Scientist: The target is the flagellar biosynthesis protein FlgN from Izhakiella.

Its sequence is: MAIKTEHIKALLREVQQDNQHYQQLIALLEQQHSAMISCNSPQLTDLNQQLLACYQQLRESAQRRVNSLKILGLPANSEGMRQLLSTLPSGLSERAAGWWQRLEQQTERCQQINSRNGRLLHAQQETFAALINSSSAGDFLYAE

The starting nanobody, numbered sequentially along its chain, is: EVQLVESGGGLVQAGGSLRLSCVASGITVENAILAWYRQPPGNERDWVATIVDDFLAYADSVKGRFTVSRDNAKNTLYLQMNSLEPEDTATYYCWDWWNDIWGQGTLVTVSS

The predicted pose of the binder on its target:
């Protein structure tokens, strides 16, 4: 009982935390684009380190999400998240659905920016391989 | 086993205040996802408030008047009800979401 409740609580906290991390990632990707246009190699080197750290954090969060959904007996995909969120008590269900929708929107935005930048920064594509090769927001959010 | 026991209900005049308690056993309120519901006479149960960790949510009809809190040392959930109206008359229940366990309820009657 307590273990499953802790997984649900961790999922909800991590969705909120990931929204903040994706905002940071988007800001870093926009700076990367500017540095590429201005050919600022020292700035690109610094940004690549920050991007890698942010990606690793988000990948670890996605791995924990998959594990928690599996422990809860739910599909480790967007359908499993939808089912989980619909079972929450009133008030929490609606708010958590909003947090999740925002996260999905930010991962789509991140995919768009990263695709634009990826044509110019081949070395960084290796760090974002799972994100760039993803066919949906689900692959960003449900890493193995 | 999991039990929830509500208390603190009673008769109060409109504009008055009451504090309801829900004492839990078999779970730790600090770690639980808990809610308050109320059932007005002859009606269905209505959601009042939800608490999990630092997250609090309230039904629009009680926002600004009702406050949920807990005391982890006493393993107790509270509902502070202020500025009570006759429409708040109901049996109030606490609910443990994970175990789907309800308390027996405590009756609140608000007279004009």
């Amino acid at each position: 009982m307590a273990i499953k409740t802790e997984h649900i609580k961790a999922l909800l906290r991590e969705v909120q935390q990931d929204n903040q991390h994706y905002q940071q990632l988007i800001a870093l990707l926009e700076q990367q684009h500017s540095a590429m246009i201005s050919c600022n190699s020292p700035q690109l080197t610094d940004l690549n380190q920050q991007l890698l750290a942010c990606y690793q954090q988000l990948r670890e969060s996605a791995q924990r999400r998959v594990n928690s959904l599996k422990i809860l007996g739910l599909p480790a995909n967007s359908e499993g998240m939808r089912q989980l969120l619909s079972t929450l008590p009133s008030g929490l269900s609606e708010r958590a659905a909003g947090w999740w929708q925002r996260l999905e929107q930010q991962t789509e935005r991140c995919q768009q920016i990263n695709s634009r930048n990826g044509r110019l920064l081949h070395a960084q594509q290796e760090t974002f391989a799972a994100l760039i090769n993803s066919s949906s927001a689900g692959d960003f959010l449900y890493a193995e | 086993e999991v039990q929830l026991v509500e208390s603190g209900g009673g008769l109060v005049q409109a504009g008055g205040s009451l504090r309801l308690s829900c004492v839990a056993s078999g779970i730790t309120v600090e770690n639980a996802i808990l809610a308050w519901y109320r059932q007005p006479p002859g009606n269905e149960r209505d959601w009042v408030a939800t608490i999990v960790d630092d997250f609090l949510a309230y039904a629009d009809s009680v926002k600004g008047r009702f406050t949920v809190s807990r005391d982890n040392a006493k393993n107790t959930l509270y509902l502070q009800m202020n500025s009570l109206e006759p429409e708040d008359t109901a049996t109030y229940y606490c609910w443990d979401w994970w175990n789907d366990i309800w308390g027996q309820g405590t009756l609140v009657t608000v007279s004009s």

Colleague: All the structures here, and every gain, loss or tie in binding, are computed estimates rather than measurements.

Scientist: In the first trial, how is predicted binding affected by N99→D in the binder's CDR3?

Colleague: Negatively. N99 only grazes the target's M1, and the variant has no reliable bound model. The substitution adds a negative charge, but so faint a contact doesn't explain the loss.

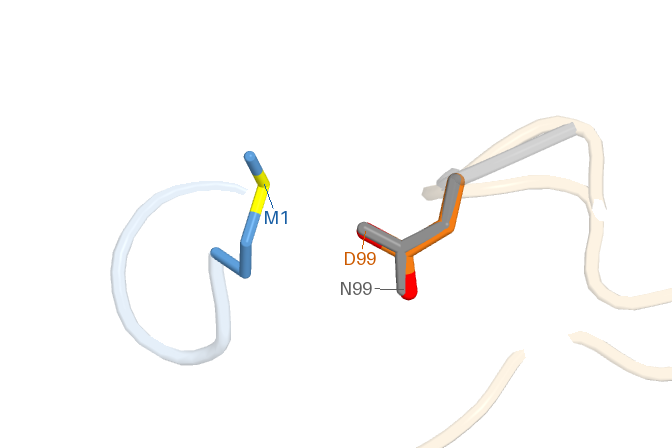
N99→D beside target M1, overlaid on the earlier pose, with the old side chain gray, the new one orange and target residues blue. The close-ups each come from a single predicted structure, whose polar contacts are dashed; some don't hold up in repeat predictions, and the text doesn't count them.

Scientist: How does the computed favourability of binding change with A32→S in CDR1 plus D53→Q and A57→H in CDR2?

Colleague: It drops sharply. In the current lead, A32 brushes target T5 and K9, D53 forms salt bridges with K9 and R13, and A57 rests against G91. The variant's placement is uncertain. Losing the charge or crowding G91 could each hurt, but this trial can't separate them.

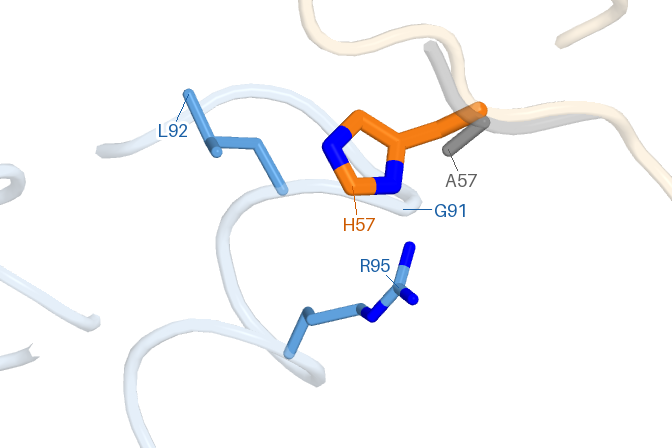
A57→H near target G91, L92 and R95, overlaid on the earlier pose.

Scientist: Do I33→V in CDR1, F55→Y and N99→K together strengthen or weaken the modelled complex?

Colleague: They weaken it greatly. I33 lies against target T5 and P89, and F55, in CDR2, against G91, L92 and R95. Valine shortens one nonpolar side chain, tyrosine adds a hydroxyl to the other, and lysine brings a positive charge near M1. No dependable pose emerges to show which matters.

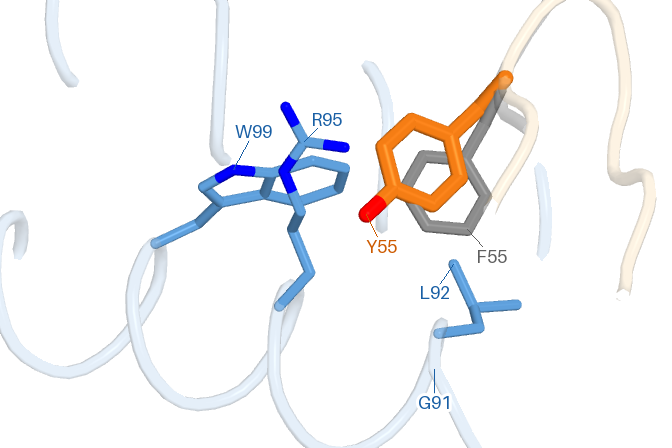
F55→Y with target G91, L92, R95 and W99, overlaid on the earlier pose.

Scientist: Is the version with L56→I in CDR2 predicted to be a better binder than the current lead?

Colleague: No, they're about on par. Neither side chain keeps steady contact with the target, which probably explains why the swap matters so little. L56 stays.

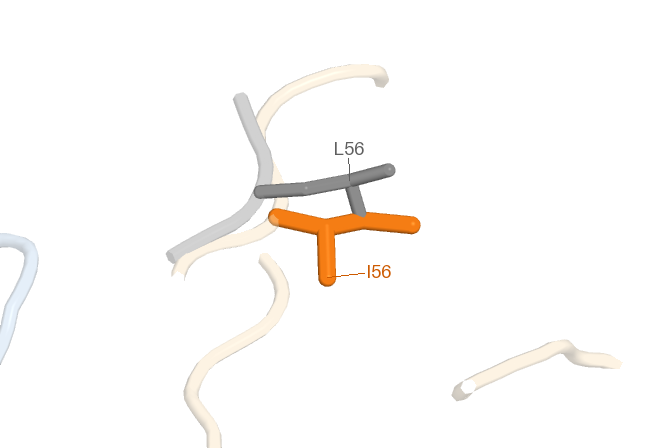
L56→I, with no target residue close enough to draw.

Scientist: Is W97→H in CDR3 expected to leave the target bound more firmly?

Colleague: No, far less firmly. W97 nestles against target I8, T87, L88 and P89, and hydrogen-bonds to the T87 backbone. The variant can't be placed with confidence. Histidine's smaller, more polar ring may be a poor match for that largely nonpolar patch.

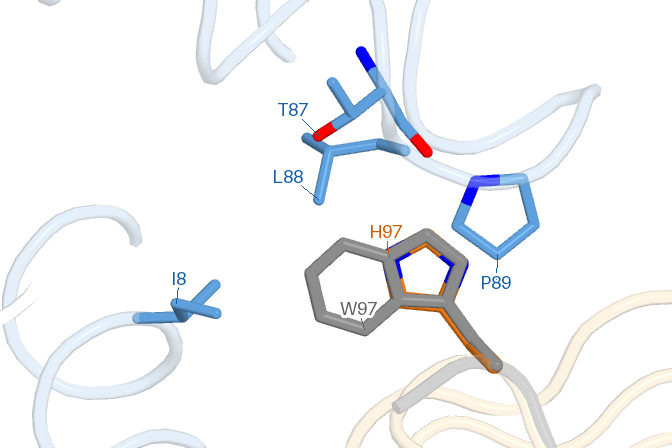
W97→H among target I8, T87, L88 and P89, overlaid on the earlier pose.

Scientist: Will the target be bound less tightly after A32→R, according to the predictions?

Colleague: Yes, less tightly. A32 makes only glancing contact with target T5 and K9. A long, positive arginine might be awkward near that lysine, though without a trustworthy pose this is only an inference.

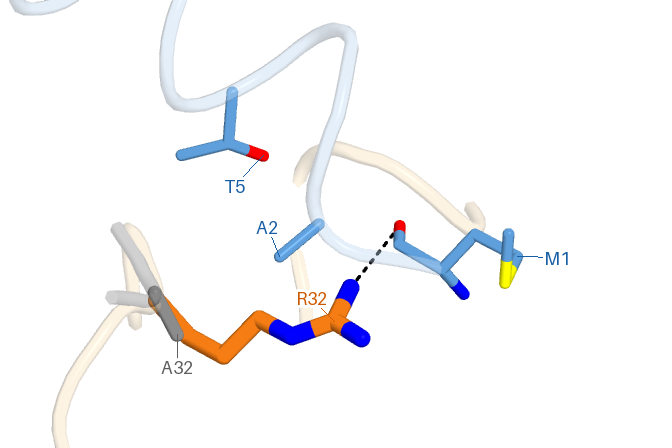
A32→R near target M1, A2 and T5.

Scientist: How is predicted binding affected by N31→Y in CDR1?

Colleague: Very negatively, and the binding geometry becomes uncertain. N31 hydrogen-bonds to target K9 through its own backbone, which tyrosine could in principle do too, so that contact doesn't explain the result. The bulky ring may disturb the loop.

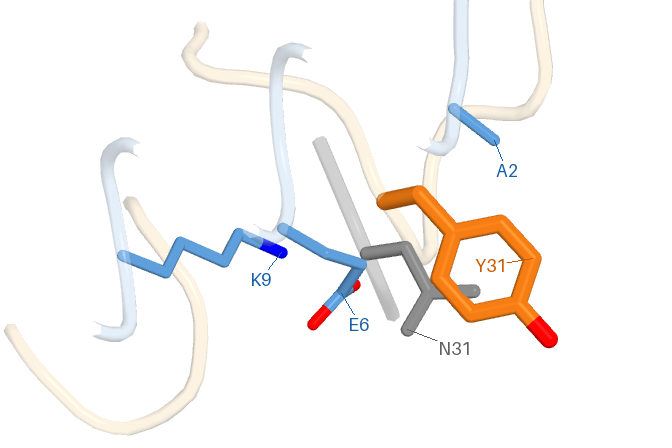
N31→Y near target A2, E6 and K9.

Scientist: What happens to the computed favourability of binding with N31→I, V52→I and F55→Q?

Colleague: It goes a long way down. N31 has that backbone bond, V52 in CDR2 sits against target K9 and L92, and F55 covers L92 from nearby. Glutamine gives up the aromatic face while isoleucine adds bulk at 52. The pose is unresolved, and no single substitution can be blamed.

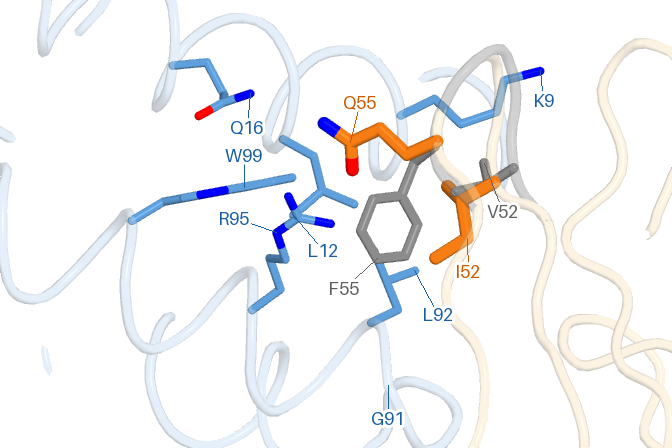
V52→I and F55→Q near target K9, G91, L92 and R95, overlaid on the earlier pose.

Scientist: Do N31→D, F55→W and W97→F strengthen or weaken the predicted complex?

Colleague: They weaken it severely, leaving no credible pose. Aspartate adds a charge near target K9, the ring over L92 grows, and the ring beside T87 shrinks and loses its hydrogen-bond donor. Keeping both sites aromatic isn't enough in this combination.

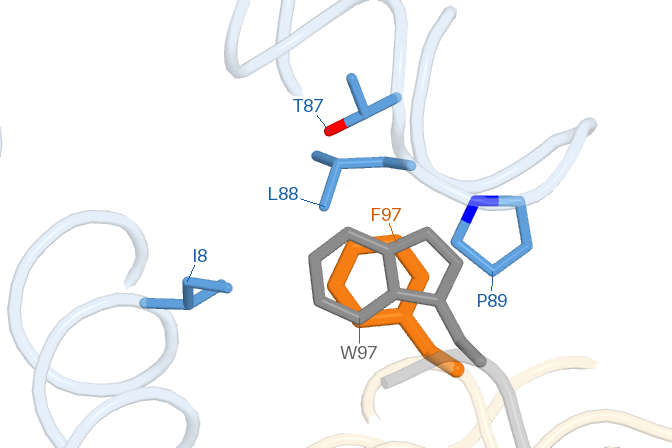
W97→F with target I8, T87, L88 and P89.

Scientist: Would the model make a better binder of the version with T50→S, D53→T and F55→L, all in CDR2?

Colleague: No, a much poorer one. T50 touches target P89 and hydrogen-bonds to the S90 backbone. Serine keeps the hydroxyl but drops a methyl, threonine at 53 can't form salt bridges, and leucine replaces the flat ring over L92. Any of these could contribute, as the variant has no settled placement.

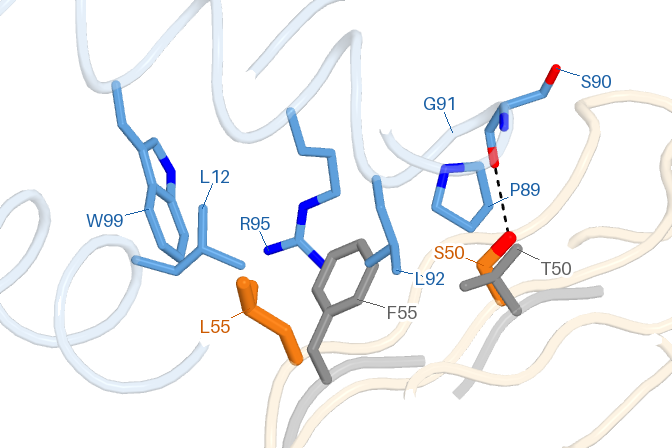
F55→L and T50→S near target P89, S90, G91, L92 and R95.

Scientist: Does W98→T in CDR3 leave the target bound more firmly in the predictions?

Colleague: Yes, far more firmly, and this becomes the current lead. W98 leans on target M1, K4, I8 and L72. T98 keeps contact with K4, bonds to it through its own backbone, and hydrogen-bonds to T5. Binder W97 now reaches K4 and binder A35 meets P89, although D53 loses its salt bridge to R13. I infer that a smaller, polar residue lets the loop settle better against the start of the target's helix.

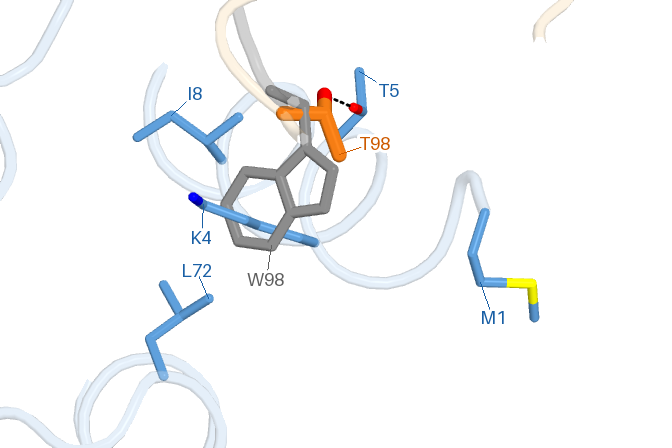
W98→T with target M1, K4, T5, I8 and L72.

Scientist: With T98 carried forward, is the target expected to be bound less tightly after N31→D, T50→S and V52→K?

Colleague: Yes, much less tightly, and no convincing pose appears. Lysine would put a positive charge where V52 meets target K9 and L92, which looks unfavourable. But the changes to N31, by K9, and T50, by P89 and S90, could matter too.

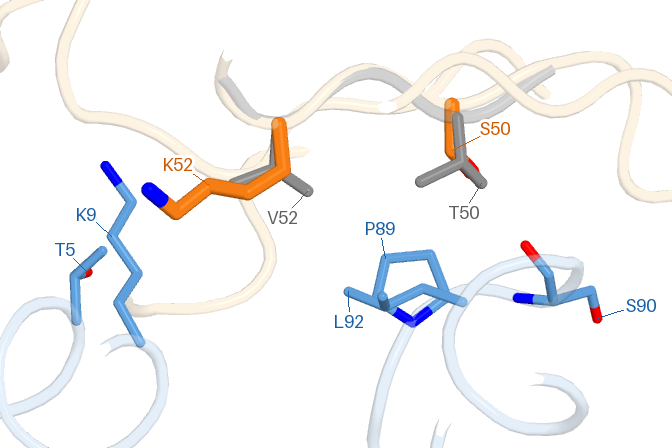
T50→S and V52→K near target K9, P89, S90 and L92, overlaid on the earlier pose.

Scientist: How is modelled binding affected by I33→V, D53→E and F55→Y?

Colleague: Very negatively. V33 keeps target P89 but loses T5, Y55 keeps L92 and R95 but loses G91, and binder V52 slips off L92. E53 preserves the salt bridge to K9. That pattern suggests looser packing, without singling out a substitution.

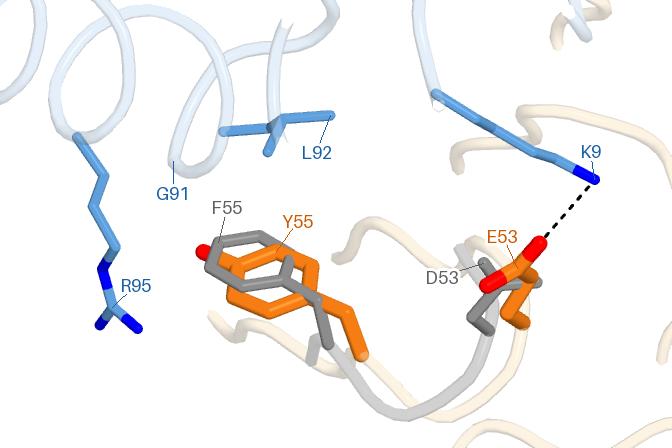
F55→Y and D53→E with target K9, G91, L92 and R95.

Scientist: How does the predicted favourability of binding respond to I33→Y, F55→L and A57→S?

Colleague: It falls steeply. These substitutions put a large ring where I33 meets target T5 and P89, remove the ring over L92, and add a hydroxyl against G91. The variant's position is too uncertain to apportion the loss.

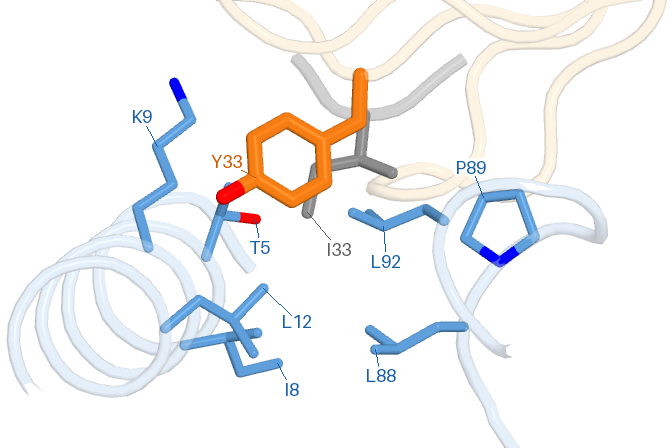
I33→Y near target T5, I8, K9, L88, P89 and L92.

Scientist: Does D53→I alone strengthen or weaken the computed complex?

Colleague: It weakens it greatly. Isoleucine still touches target K9, but the salt bridge is gone. Since nothing else is substituted, this is good evidence that nonpolar contact can't stand in for the charge pairing.

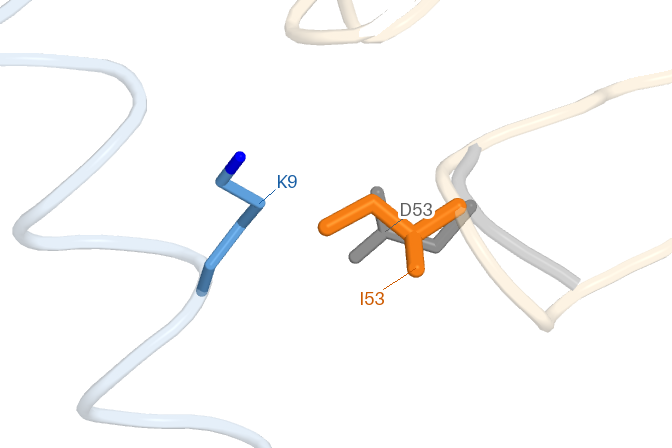
D53→I beside target K9.

Scientist: Is the version with W97→Y, T98→E and N99→V predicted to be a better binder than the current lead?

Colleague: Yes, it's the better binder, and all three substitutions are carried forward. E98 touches target A2 and K4, keeps a hydrogen bond to T5, and bonds to the backbone of I3, K4 and T5. Those residues begin a helix, where exposed amide groups and the helix dipole typically suit a carboxylate.

Y97 retains contact with target K4, T87 and L88 and a hydrogen bond to T87, and its backbone now bonds to K4. It gives up I8, L84, P89 and the bond to T87's backbone. V99 has no lasting contact. Elsewhere, binder I33 gains L92 while A35 loses P89. Capping the helix is an appealing explanation, but no trial isolates E98.

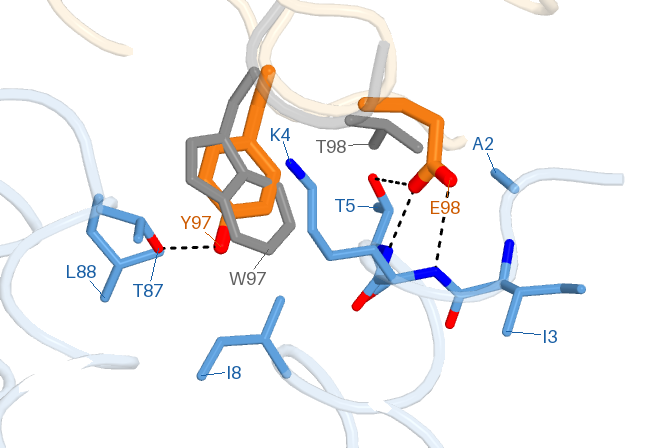
W97→Y and T98→E with target A2, I3, K4, T5, T87 and L88.

Scientist: On that lead, is I33→Y alone expected to leave the target bound more firmly?

Colleague: No, much less firmly. I33 now fits among target T5, P89 and L92, and the tyrosine version has no reliable pose. The ring is probably too large for that space.

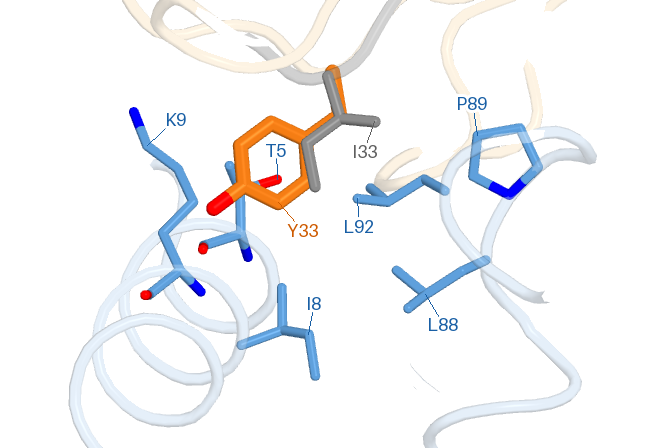
I33→Y among target T5, I8, K9, L88, P89 and L92, overlaid on the earlier pose.

Scientist: Will the target be bound less tightly in the model after F55→Y, A57→R and Y97→H?

Colleague: Yes, far less tightly, with the placement again in doubt. Arginine brings bulk and charge to A57's spot against target G91, Y55 adds a hydroxyl near L92, and histidine may not reach T87 as Y97 does. Their separate effects are unknown.

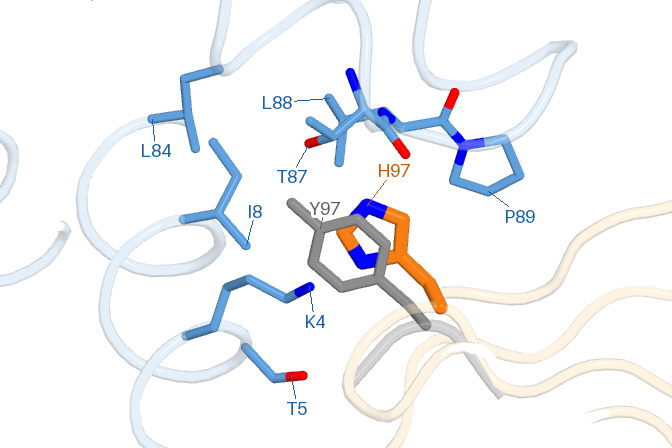
Y97→H near target K4, T87, L88 and P89, overlaid on the earlier pose.

Scientist: Which design comes out best overall?

Colleague: The one carrying Y97, E98 and V99. It is predicted to bind far better than the start, and its modelled interface is confident.

Its sequence is: EVQLVESGGGLVQAGGSLRLSCVASGITVENAILAWYRQPPGNERDWVATIVDDFLAYADSVKGRFTVSRDNAKNTLYLQMNSLEPEDTATYYCWDYEVDIWGQGTLVTVSS

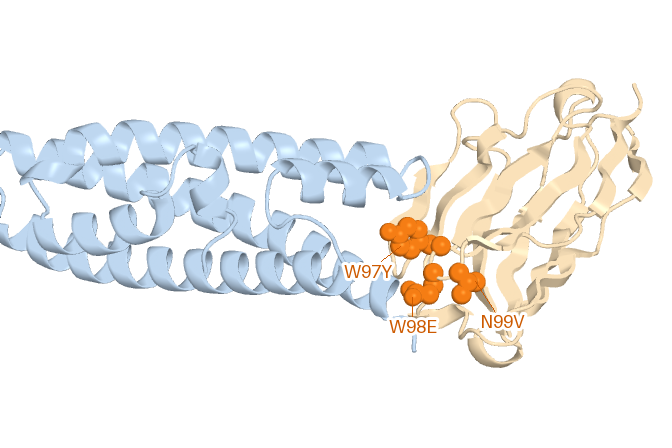
The whole final complex, with the target pale blue, the binder pale orange and side chains that differ from the start as orange spheres.

Scientist: So what does this target want from a binder?

Colleague: At the start of the target's first helix, I3 to T5, the predictions favor a hydrogen-bonding partner at binder position 98: threonine over tryptophan, and glutamate when accompanied by Y97 and V99. They favor a large aromatic at 97 that can hydrogen-bond to target T87, and aspartate at 53 to pair with target K9.

The target's stretch from P89 to R95 is met mainly by nonpolar surfaces, from binder I33, V52, F55, A57 and W95. Framework W47 and CDR2's T50 add hydrogen bonds to the target's S90 backbone. The predictions favor keeping this set, although W47 and W95 are untested and T50, V52, F55 and A57 change only in combinations.

On the binder, the single substitutions argue against tyrosine at 31 or 33, arginine at 32, isoleucine at 53, histidine at 97 and aspartate at 99.